Student: One lysine, on a loop of a DUF4160 domain-containing protein from Cytophagaceae, sits between both chains of our starting antibody Fv.

The target is: MPTIFRKQGWRVFFYSNEGNEQMHIHAIKGETEVKYWISQKLNMISYANSFNLKPMQQREIEELLIEQLPRIIKTWNNYFNFYQ

The Fv starts as: VH: EVQLVESGAEVKKPGASVKVSCKASGYISKNSAAHWVRQAPGQRLEWMGWILDRSEYKKYSQKFQDRVTITRDTSASTAYMELSSLRSEDTAIYYCARVQPPPKKRGGGDNMSGEIYWGQGTLVTVSS VL: QSALTQPASVSGSPGQSITISCTGTSSDVGSSSYVSWFQQHPGKAPKLMLYDNSFRLSGVSSRFSGSKSGNTASLTISGLQAEDEADYYCSSFVSNLGYVFGGGTKLTVL

This is the structural model for those sequences.
């Protein structure tokens, strides 16, 4: 489970066996889990599903994902495409 | 399919405010985002900001952050952009654009391309 | 606000190839951010042509291609046609700033 970054108590990562899926991330903070699809085409995030996600936490994680979007895209592509 | 219709052209005096609406017809995903982009005559496109429909998270361009407010009404499928303290250099065409996943999924992982829709543009003229 | 640098204009004859450059910095074009290209005909909204530096949208001619090296992205149009005459904008998403556009390039087909 490669970690992309940790910030504000969130761990943002992806599973190493999901490279054939549409680009996405998982984020965890305590008992909260959330998944977002990532659109490289439009540089946007799309909510997929969650467990125990509160509205304030959703704003917090979306802001983090948007701010780190270039890093997310690069980390995913480097890992699955082996670009270095 | 999805069509975005912006409110009509406006003429304003310096110091006034303008609020442009952008109403969508057809399917709008809860994961939709509305962007606002303007273009003054003979000038480049300028991104003003965006709003995410689901969380109402907003991001504004630093140039406009003191004067722009972007809002949405999901029950009316409408996004709004309000620009205050208008100046003559704010004379421009104001475009809305929506980006979203395609309507309904058919096996998941093929939505990386997303969909983008543009309004027709709203001319705002600021003159004394 | 930073802008991406494009030539103000380029021109070419039908059938020729032309290239439009888009130069930024290590914090935008040179970073992991990907560049998009928009075409805009007079009086119309911009149209997204390419994303992720080189990926064409469905319905966009293969005559349009893109690349990126260092802090410079490039749009190449081969087999130039009269309908390619338009303004072309590059854009990049920059962390903490949002989207930035280039100044635009007017392509004239002679």
């Amino acid at each position: 489970m490669p970690t992309i970054f940790r910030k504000q108590g969130w761990r943002v990562f992806f599973y190493s066996n999901e490279g054939n899926e549409q680009m996405h991330i998982h984020a965890i903070k305590g008992e909260t889990e959330v998944k977002y699809w990532i659109s490289q085409k439009l540089n946007m995030i799309s909510y997929a599903n969650s467990f125990n996600l509160k509205p304030m936490q959703q704003r917090e994680i979306e802001e983090l994902l948007i701010e780190q979007l270039p890093r997310i895209i690069k980390t995913w592509n480097n890992y699955f495409n082996f670009y270095q | 399919e999805v069509q975005l219709v912006e409110s009509g052209a406006e003429v304003k005096k310096p110091g006034a405010s303008v609020k442009v609406s952008c109403k969508a017809s057809g399917y709008i995903s809860k994961n939709s985002a509305a962007h606002w982009v303007r273009q003054a005559p003979g000038q480049r496109l300028e991104w003003m900001g965006w709003i995410l429909d689901r969380s109402e998270y907003k991001k504004y361009s630093q140039k406009f952050q003191d004067r722009v407010t972007i809002t949405r009404d999901t029950s009316a499928s409408t996004a709004y952009m309000e620009l205050s303290s208008l100046r003559s250099e704010d004379t421009a065409i104001y475009y809305c654009a929506r980006v979203q996943p395609p309507p309904k999924k058919r096996g998941g992982g093929d939505n990386m391309s997303g969909e983008i829709y543009w309004g027709q543009g709203t001319l705002v003229t600021v003159s004394s | 606000q930073s802008a991406l640098t494009q030539p103000a204009s380029v021109s070419g004859s039908p059938g020729q190839s032309i290239t439009i450059s888009c130069t930024g910095t290590s914090s935008d074009v040179g970073s992991s951010s990907y560049v998009s290209w928009f075409q805009q005909h007079p009086g119309k909204a911009p149209k997204l042509m390419l994303y992720d530096n080189s990926f064409r949208l469905s319905g966009v001619s293969s005559r349009f291609s893109g690349s990126k090296s260092g802090n410079t992205a490039s749009l190449t149009i081969s087999g130039l046609q009269a309908e390619d005459e338009a303004d072309y904008y590059c854009s990049s998403f920059v962390s903490n700033l949002g989207y930035v556009f280039g100044g635009g390039t007017k392509l004239t087909v002679l």

How should I read what follows?

Tutor: Every structure and binding change here comes from computation, with nothing measured. That lysine is target K41, and numbering runs sequentially along each chain. Each step mutates the baseline, the best design so far.

Student: Heavy-chain S55 hydrogen-bonds to target R59 and E62, and light-chain Y51 rests on target K41. Do S55Y and Y51D make this a better binder?

Tutor: No, a worse one, by prediction, with no reliable pose. Tyrosine may crowd the serine's spot, or aspartate may cover the lysine's stem poorly.

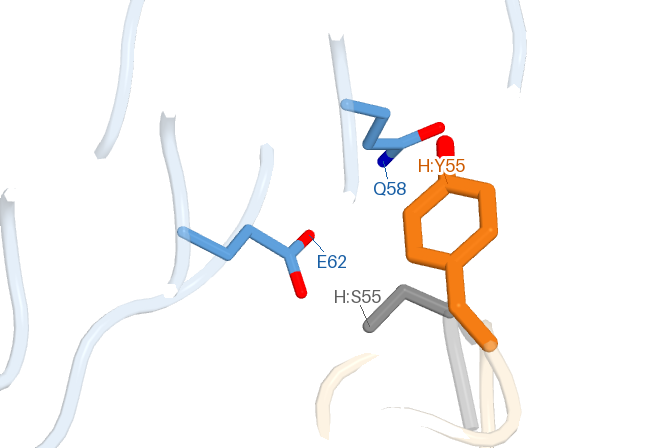
Heavy-chain S55Y near target Q58 and E62, with old side chains gray, new ones orange and target residues blue. Only one of the repeated predictions is pictured each time, with dashes for its possible hydrogen bonds; the text counts only contacts that most of the models share.

Student: Light-chain Y34 touches target I73 and hydrogen-bonds to N77. If Y34R were made, with light-chain Y51M and heavy-chain S55N, would binding suffer?

Tutor: Yes, it is predicted to, and the pose is uncertain. Losing two aromatic rings could be responsible.

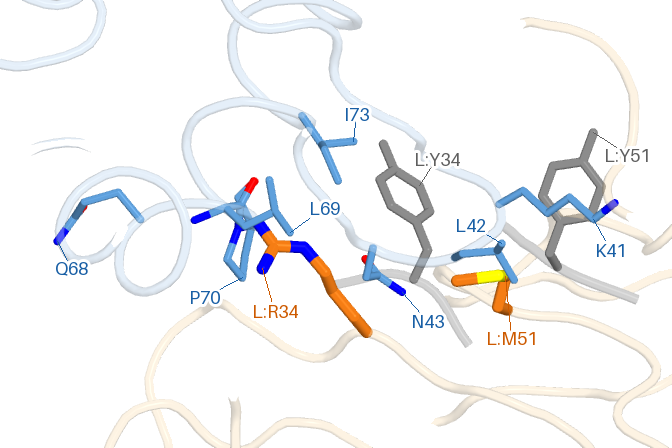
Light-chain Y34R and Y51M near target K41, P70 and I73.

Student: Light-chain L97, in CDR-L3, has no steady target contact. Does the Fv bind better with L97G?

Tutor: Yes, better in the prediction, so this becomes the baseline. Glycine only grazes target I66 and E67, while contacts shift elsewhere: heavy-chain R54 gains target Q58, and light-chain Y34 leaves target I73. Less bulk or more flexibility may let the loop settle against the helix.

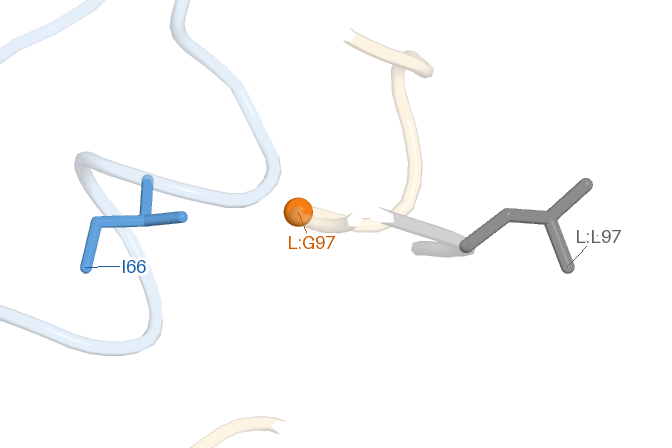
Light-chain L97G beside target I66.

Student: Heavy-chain L52 lies against target E62 and I66, heavy-chain Y57 against E63 and I66, and light-chain S33 skims P70. What's the outcome of L52I, Y57H and S33R?

Tutor: A large predicted reduction, with no dependable pose. Reshaping both side chains that cover target I66 may spoil a hydrophobic fit, though the arginine could also interfere.

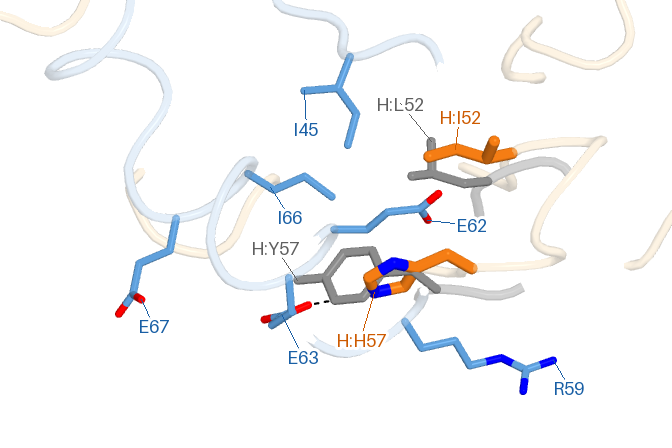
Heavy-chain Y57H and L52I near target E62, E63 and I66.

Student: Heavy-chain M112 has no stable contact in this baseline, while light-chain Y99 hydrogen-bonds to the backbone of target L42 and N43. Do M112L and Y99R make a better binder?

Tutor: No, a far worse one, as modelled, and its placement is unclear. I suspect Y99R, since arginine is unlikely to reproduce the tyrosine's bonding geometry.

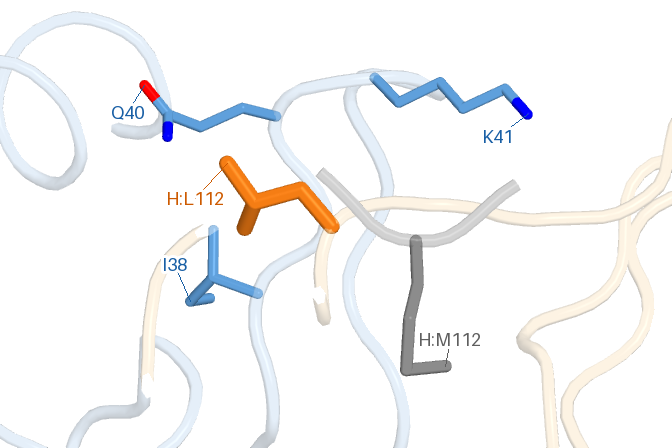
Heavy-chain M112L near target I38, Q40 and K41.

Student: Heavy-chain D110 touches target S39 and hydrogen-bonds to the Q40 backbone; light-chain G97 brushes target I66 and E67. If D110V and G97L were made, would binding suffer?

Tutor: Yes, severely, in the prediction, leaving no trustworthy pose. Valine's side chain cannot hydrogen-bond, and restoring leucine undoes the earlier gain, so both may contribute.

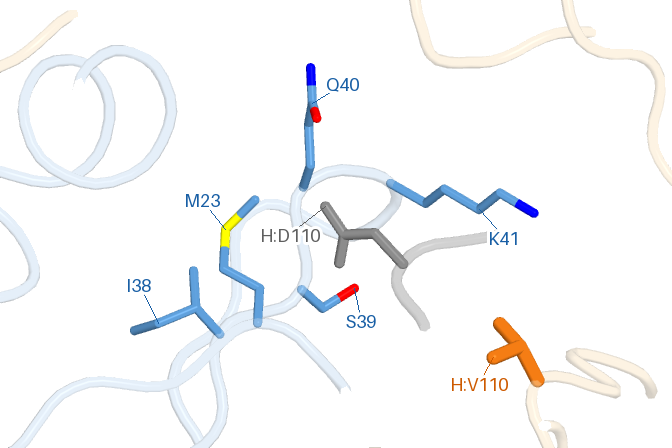
Heavy-chain D110V near target S39, Q40 and K41.

Student: Light-chain F93 nestles among target N43, I66, L69 and P70. Heavy-chain S55 bonds to target E62, and heavy-chain G114 grazes L42. Does the Fv bind better with F93W, S55E and G114N?

Tutor: No, it is predicted to be far worse, without a settled pose. Tryptophan may overfill that niche, and glutamate may repel target E62.

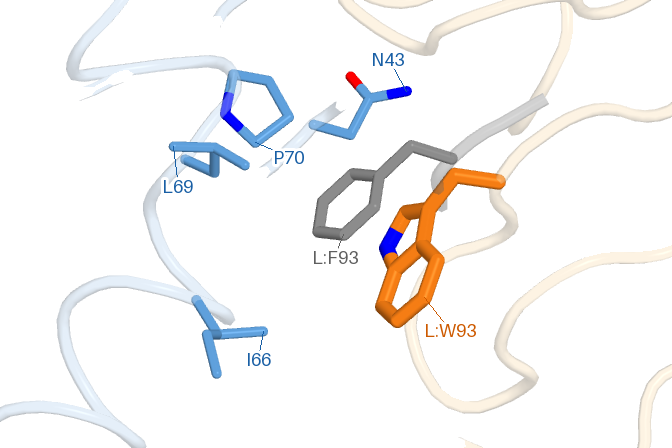
Light-chain F93W among target N43, I66, L69 and P70.

Student: Light-chain Y34 now lies on target Q40 and K41. Heavy-chain S113 and E115 skim target K41 and L42 respectively, and heavy-chain P102 has no lasting contact. What's the outcome of Y34H, S113T, E115D and P102A?

Tutor: A predicted improvement, and all four are carried forward. The pose shifts: light-chain H34 meets target P70 and I73, and heavy-chain A33, W50 and L52 gather around target M44. The mutated heavy-chain residues make little contact. Covering the methionine plausibly helps, but no single mutation can be credited.

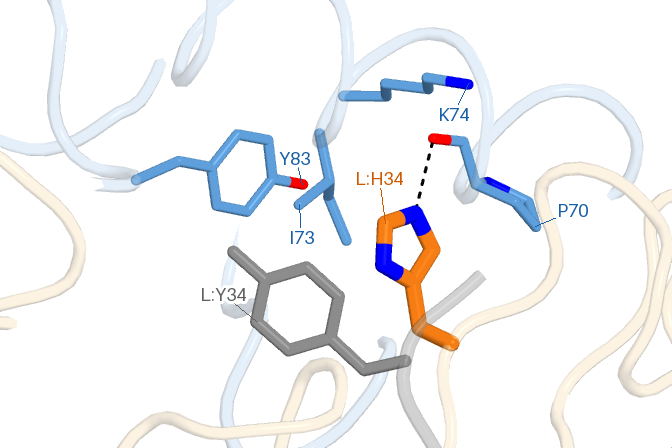
Light-chain Y34H near target P70, I73 and K74.

Student: Heavy-chain R54 touches target Q58 and forms a salt bridge with E62, while heavy-chain D110 now has no steady partner. Light-chain S32 and S33 brush target P70. Do R54L, D110S, S32D and S33A make a better binder?

Tutor: No, it's predicted to be no different, so the baseline stays. Heavy-chain L54 still touches target Q58 and E62, and light-chain D32 pairs with target K74. One salt bridge may simply offset the loss of another.

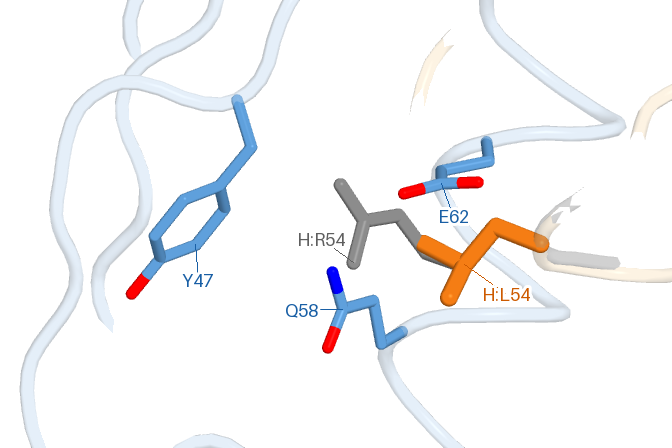
Heavy-chain R54L near target Y47, Q58 and E62.

Student: Light-chain F93 contacts target N43, L69 and P70, light-chain S95 and N96 graze E67, and heavy-chain E56 has no regular contact. If F93N, S95R, N96E and E56W were made, would binding suffer?

Tutor: Yes, modelled binding drops sharply. The pose moves, all four new residues merely skim the target, and heavy-chain R54 loses its salt bridge. Asparagine probably leaves the ring's hydrophobic niche underfilled.

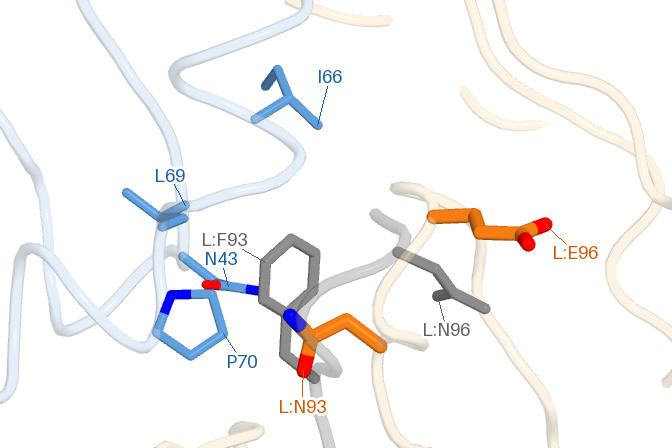
Light-chain F93N and N96E near target N43, L69 and P70.

Student: Heavy-chain L52 covers target M44 and I66, heavy-chain Q100 brushes L42, and the backbone of heavy-chain K104 bonds to Q22. Light-chain S95 skims target E67 and P70. Does the Fv bind better with L52N, Q100N, K104H and S95Y?

Tutor: No, far worse by prediction, with no convincing pose. Polar asparagine between two hydrophobic target residues is one plausible cause.

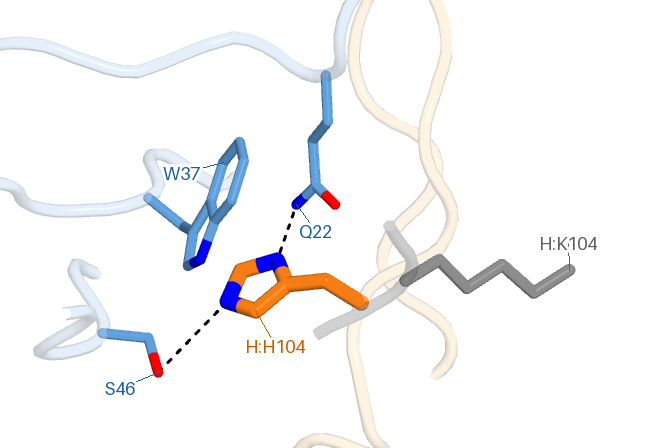
Heavy-chain K104H near target Q22, W37 and S46.

Student: Heavy-chain M112 now rests against target Q22, W37 and S39, whereas heavy-chain G109 has no steady contact. What's the outcome of M112P and G109R?

Tutor: A predicted reduction. Neither new residue holds on to the target. Heavy-chain D115 gains a salt bridge to target K41, but heavy-chain R54 loses its own to E62. Proline may cost both the methionine's reach and some loop flexibility.

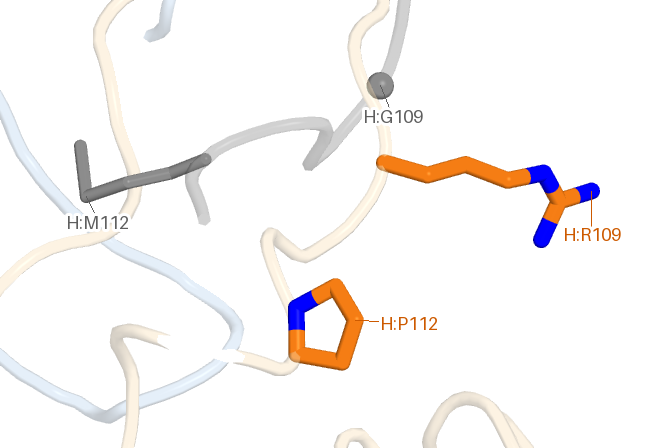
Heavy-chain M112P and G109R, with no target residue close enough to draw.

Student: Heavy-chain S55 touches target R59, light-chain Y51 lies along Q40 and K41, and light-chain G97 grazes I66 and E67. Do S55Y, Y51S and G97A make a better binder?

Tutor: No, a much worse one is predicted, and the pose is unresolved. Each loss of light-chain Y51 has fared badly, suggesting its ring matters, but heavy-chain S55 changed every time too.

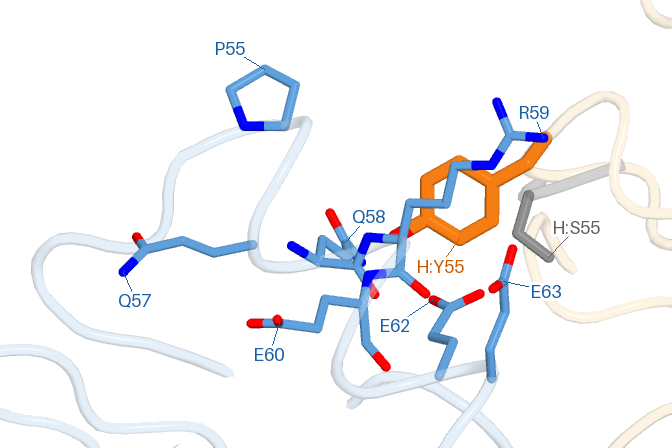
Heavy-chain S55Y near target Q58, R59 and E62.

Student: Heavy-chain Y57 touches target E63 and I66 and hydrogen-bonds to E67. Heavy-chain G109 and light-chain S36 lack stable contacts. If Y57F, G109L and S36D were made, would binding suffer?

Tutor: Yes, it is expected to. Phenylalanine keeps target E63 and I66 but has no hydroxyl for E67. Light-chain D36 only brushes target N43, and heavy-chain W50 and L52 slip off target M44. Either the missing bond or the uncovered methionine might explain it.

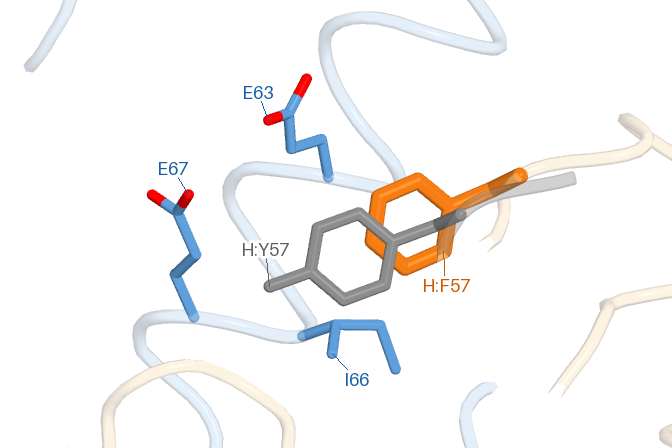
Heavy-chain Y57F beside target E63, I66 and E67.

Student: Heavy-chain G114 skims target L42, light-chain N96 skims E67, and heavy-chain A102 has no firm contact. Does the Fv bind better with G114D, N96H and A102P?

Tutor: Yes, better by prediction, giving a new baseline. In a shifted pose, heavy-chain D114 hydrogen-bonds to target S39 and lies against K41, the restored heavy-chain P102 meets target Q22, and light-chain H96 grazes target I66. An acid beside a lysine makes chemical sense, although its share of the gain is unknown.

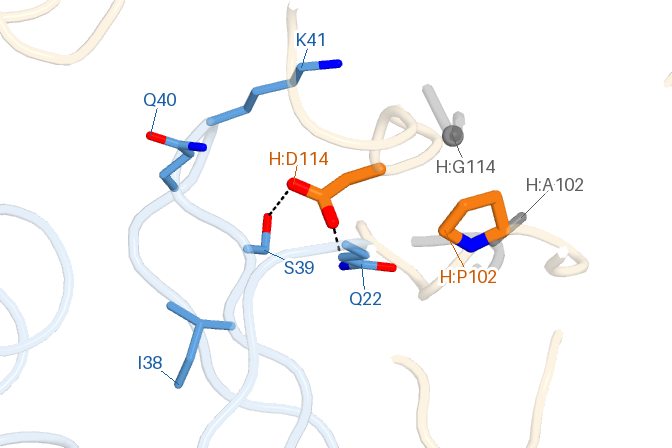
Heavy-chain G114D and A102P near target Q22, S39 and K41.

Student: Heavy-chain L52 sits on target M44 and I45, heavy-chain I116 on K41 and L42, and heavy-chain R106 brushes N20. Light-chain L57 touches target K41. What's the outcome of L52Q, I116T, R106Y and L57I?

Tutor: A large reduction in predicted binding. Light-chain I57 retains target K41, but the pose shifts, heavy-chain Q52 leaves target M44, and heavy-chain T116 hardly reaches target L42. Polar replacements probably weaken the cover over these hydrophobic residues.

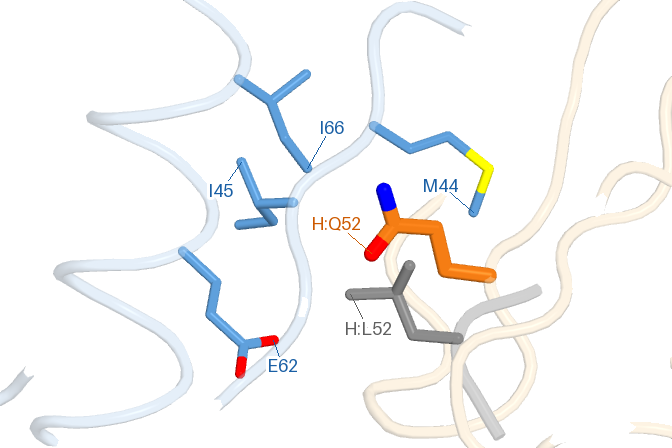
Heavy-chain L52Q near target M44, I45, E62 and I66.

Student: Light-chain F93 contacts target N43, L69 and P70, while light-chain V35 has no consistent partner. Do F93Y and V35I make a better binder?

Tutor: Yes, they are predicted to, and both are kept. Tyrosine preserves the ring's contacts and adds a hydrogen bond to the target I66 backbone. Light-chain I35 stays off the target, and light-chain H34 gains target K74. The hydroxyl is the likelier explanation, though isoleucine could act indirectly.

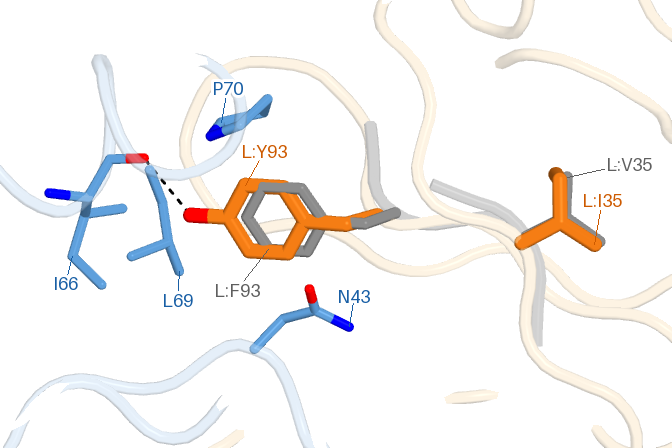
Light-chain F93Y and V35I near target N43, I66, L69 and P70.

Student: Which design is best overall?

Tutor: That last one, predicted to bind far better than the start, with a confidently modelled interface. It carries heavy-chain S113T, G114D and E115D, and light-chain Y34H, V35I, F93Y, N96H and L97G.

Its sequence is: VH: EVQLVESGAEVKKPGASVKVSCKASGYISKNSAAHWVRQAPGQRLEWMGWILDRSEYKKYSQKFQDRVTITRDTSASTAYMELSSLRSEDTAIYYCARVQPPPKKRGGGDNMTDDIYWGQGTLVTVSS VL: QSALTQPASVSGSPGQSITISCTGTSSDVGSSSHISWFQQHPGKAPKLMLYDNSFRLSGVSSRFSGSKSGNTASLTISGLQAEDEADYYCSSYVSHGGYVFGGGTKLTVL

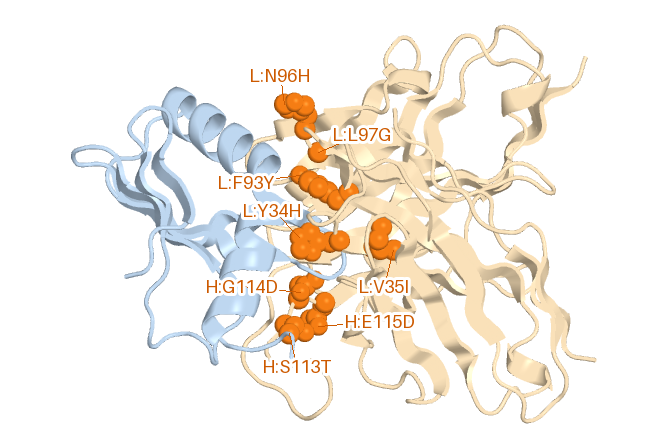
The final complex, with the target pale blue, the binder pale orange and side chains that differ from the start as orange spheres.

Student: So what does this target want from a binder?

Tutor: The predictions favor hydrophobic cover over target L42 and M44, supplied by heavy-chain W50, L52, V99 and I116, with light-chain Y99 bonding to the target's L42 and N43 backbone. Around target K41, they favor light-chain Y51 alongside the lysine and an aspartate at heavy-chain 114 that also bonds to target S39.

Along the target helix from E62 to K74, they favor rings with polar groups: tyrosine at light-chain 93 and heavy-chain 57, and histidine at light-chain 34. Small residues suit the neighboring spots, with serine at heavy-chain 55 and glycine at light-chain 97.

They disfavor polar replacements at heavy-chain 52 and 116, a much larger or smaller side chain at light-chain 93, and losing the light-chain tyrosines at 51 and 99. Only light-chain L97G was tried alone, so the other preferences are inferences from mutations made together.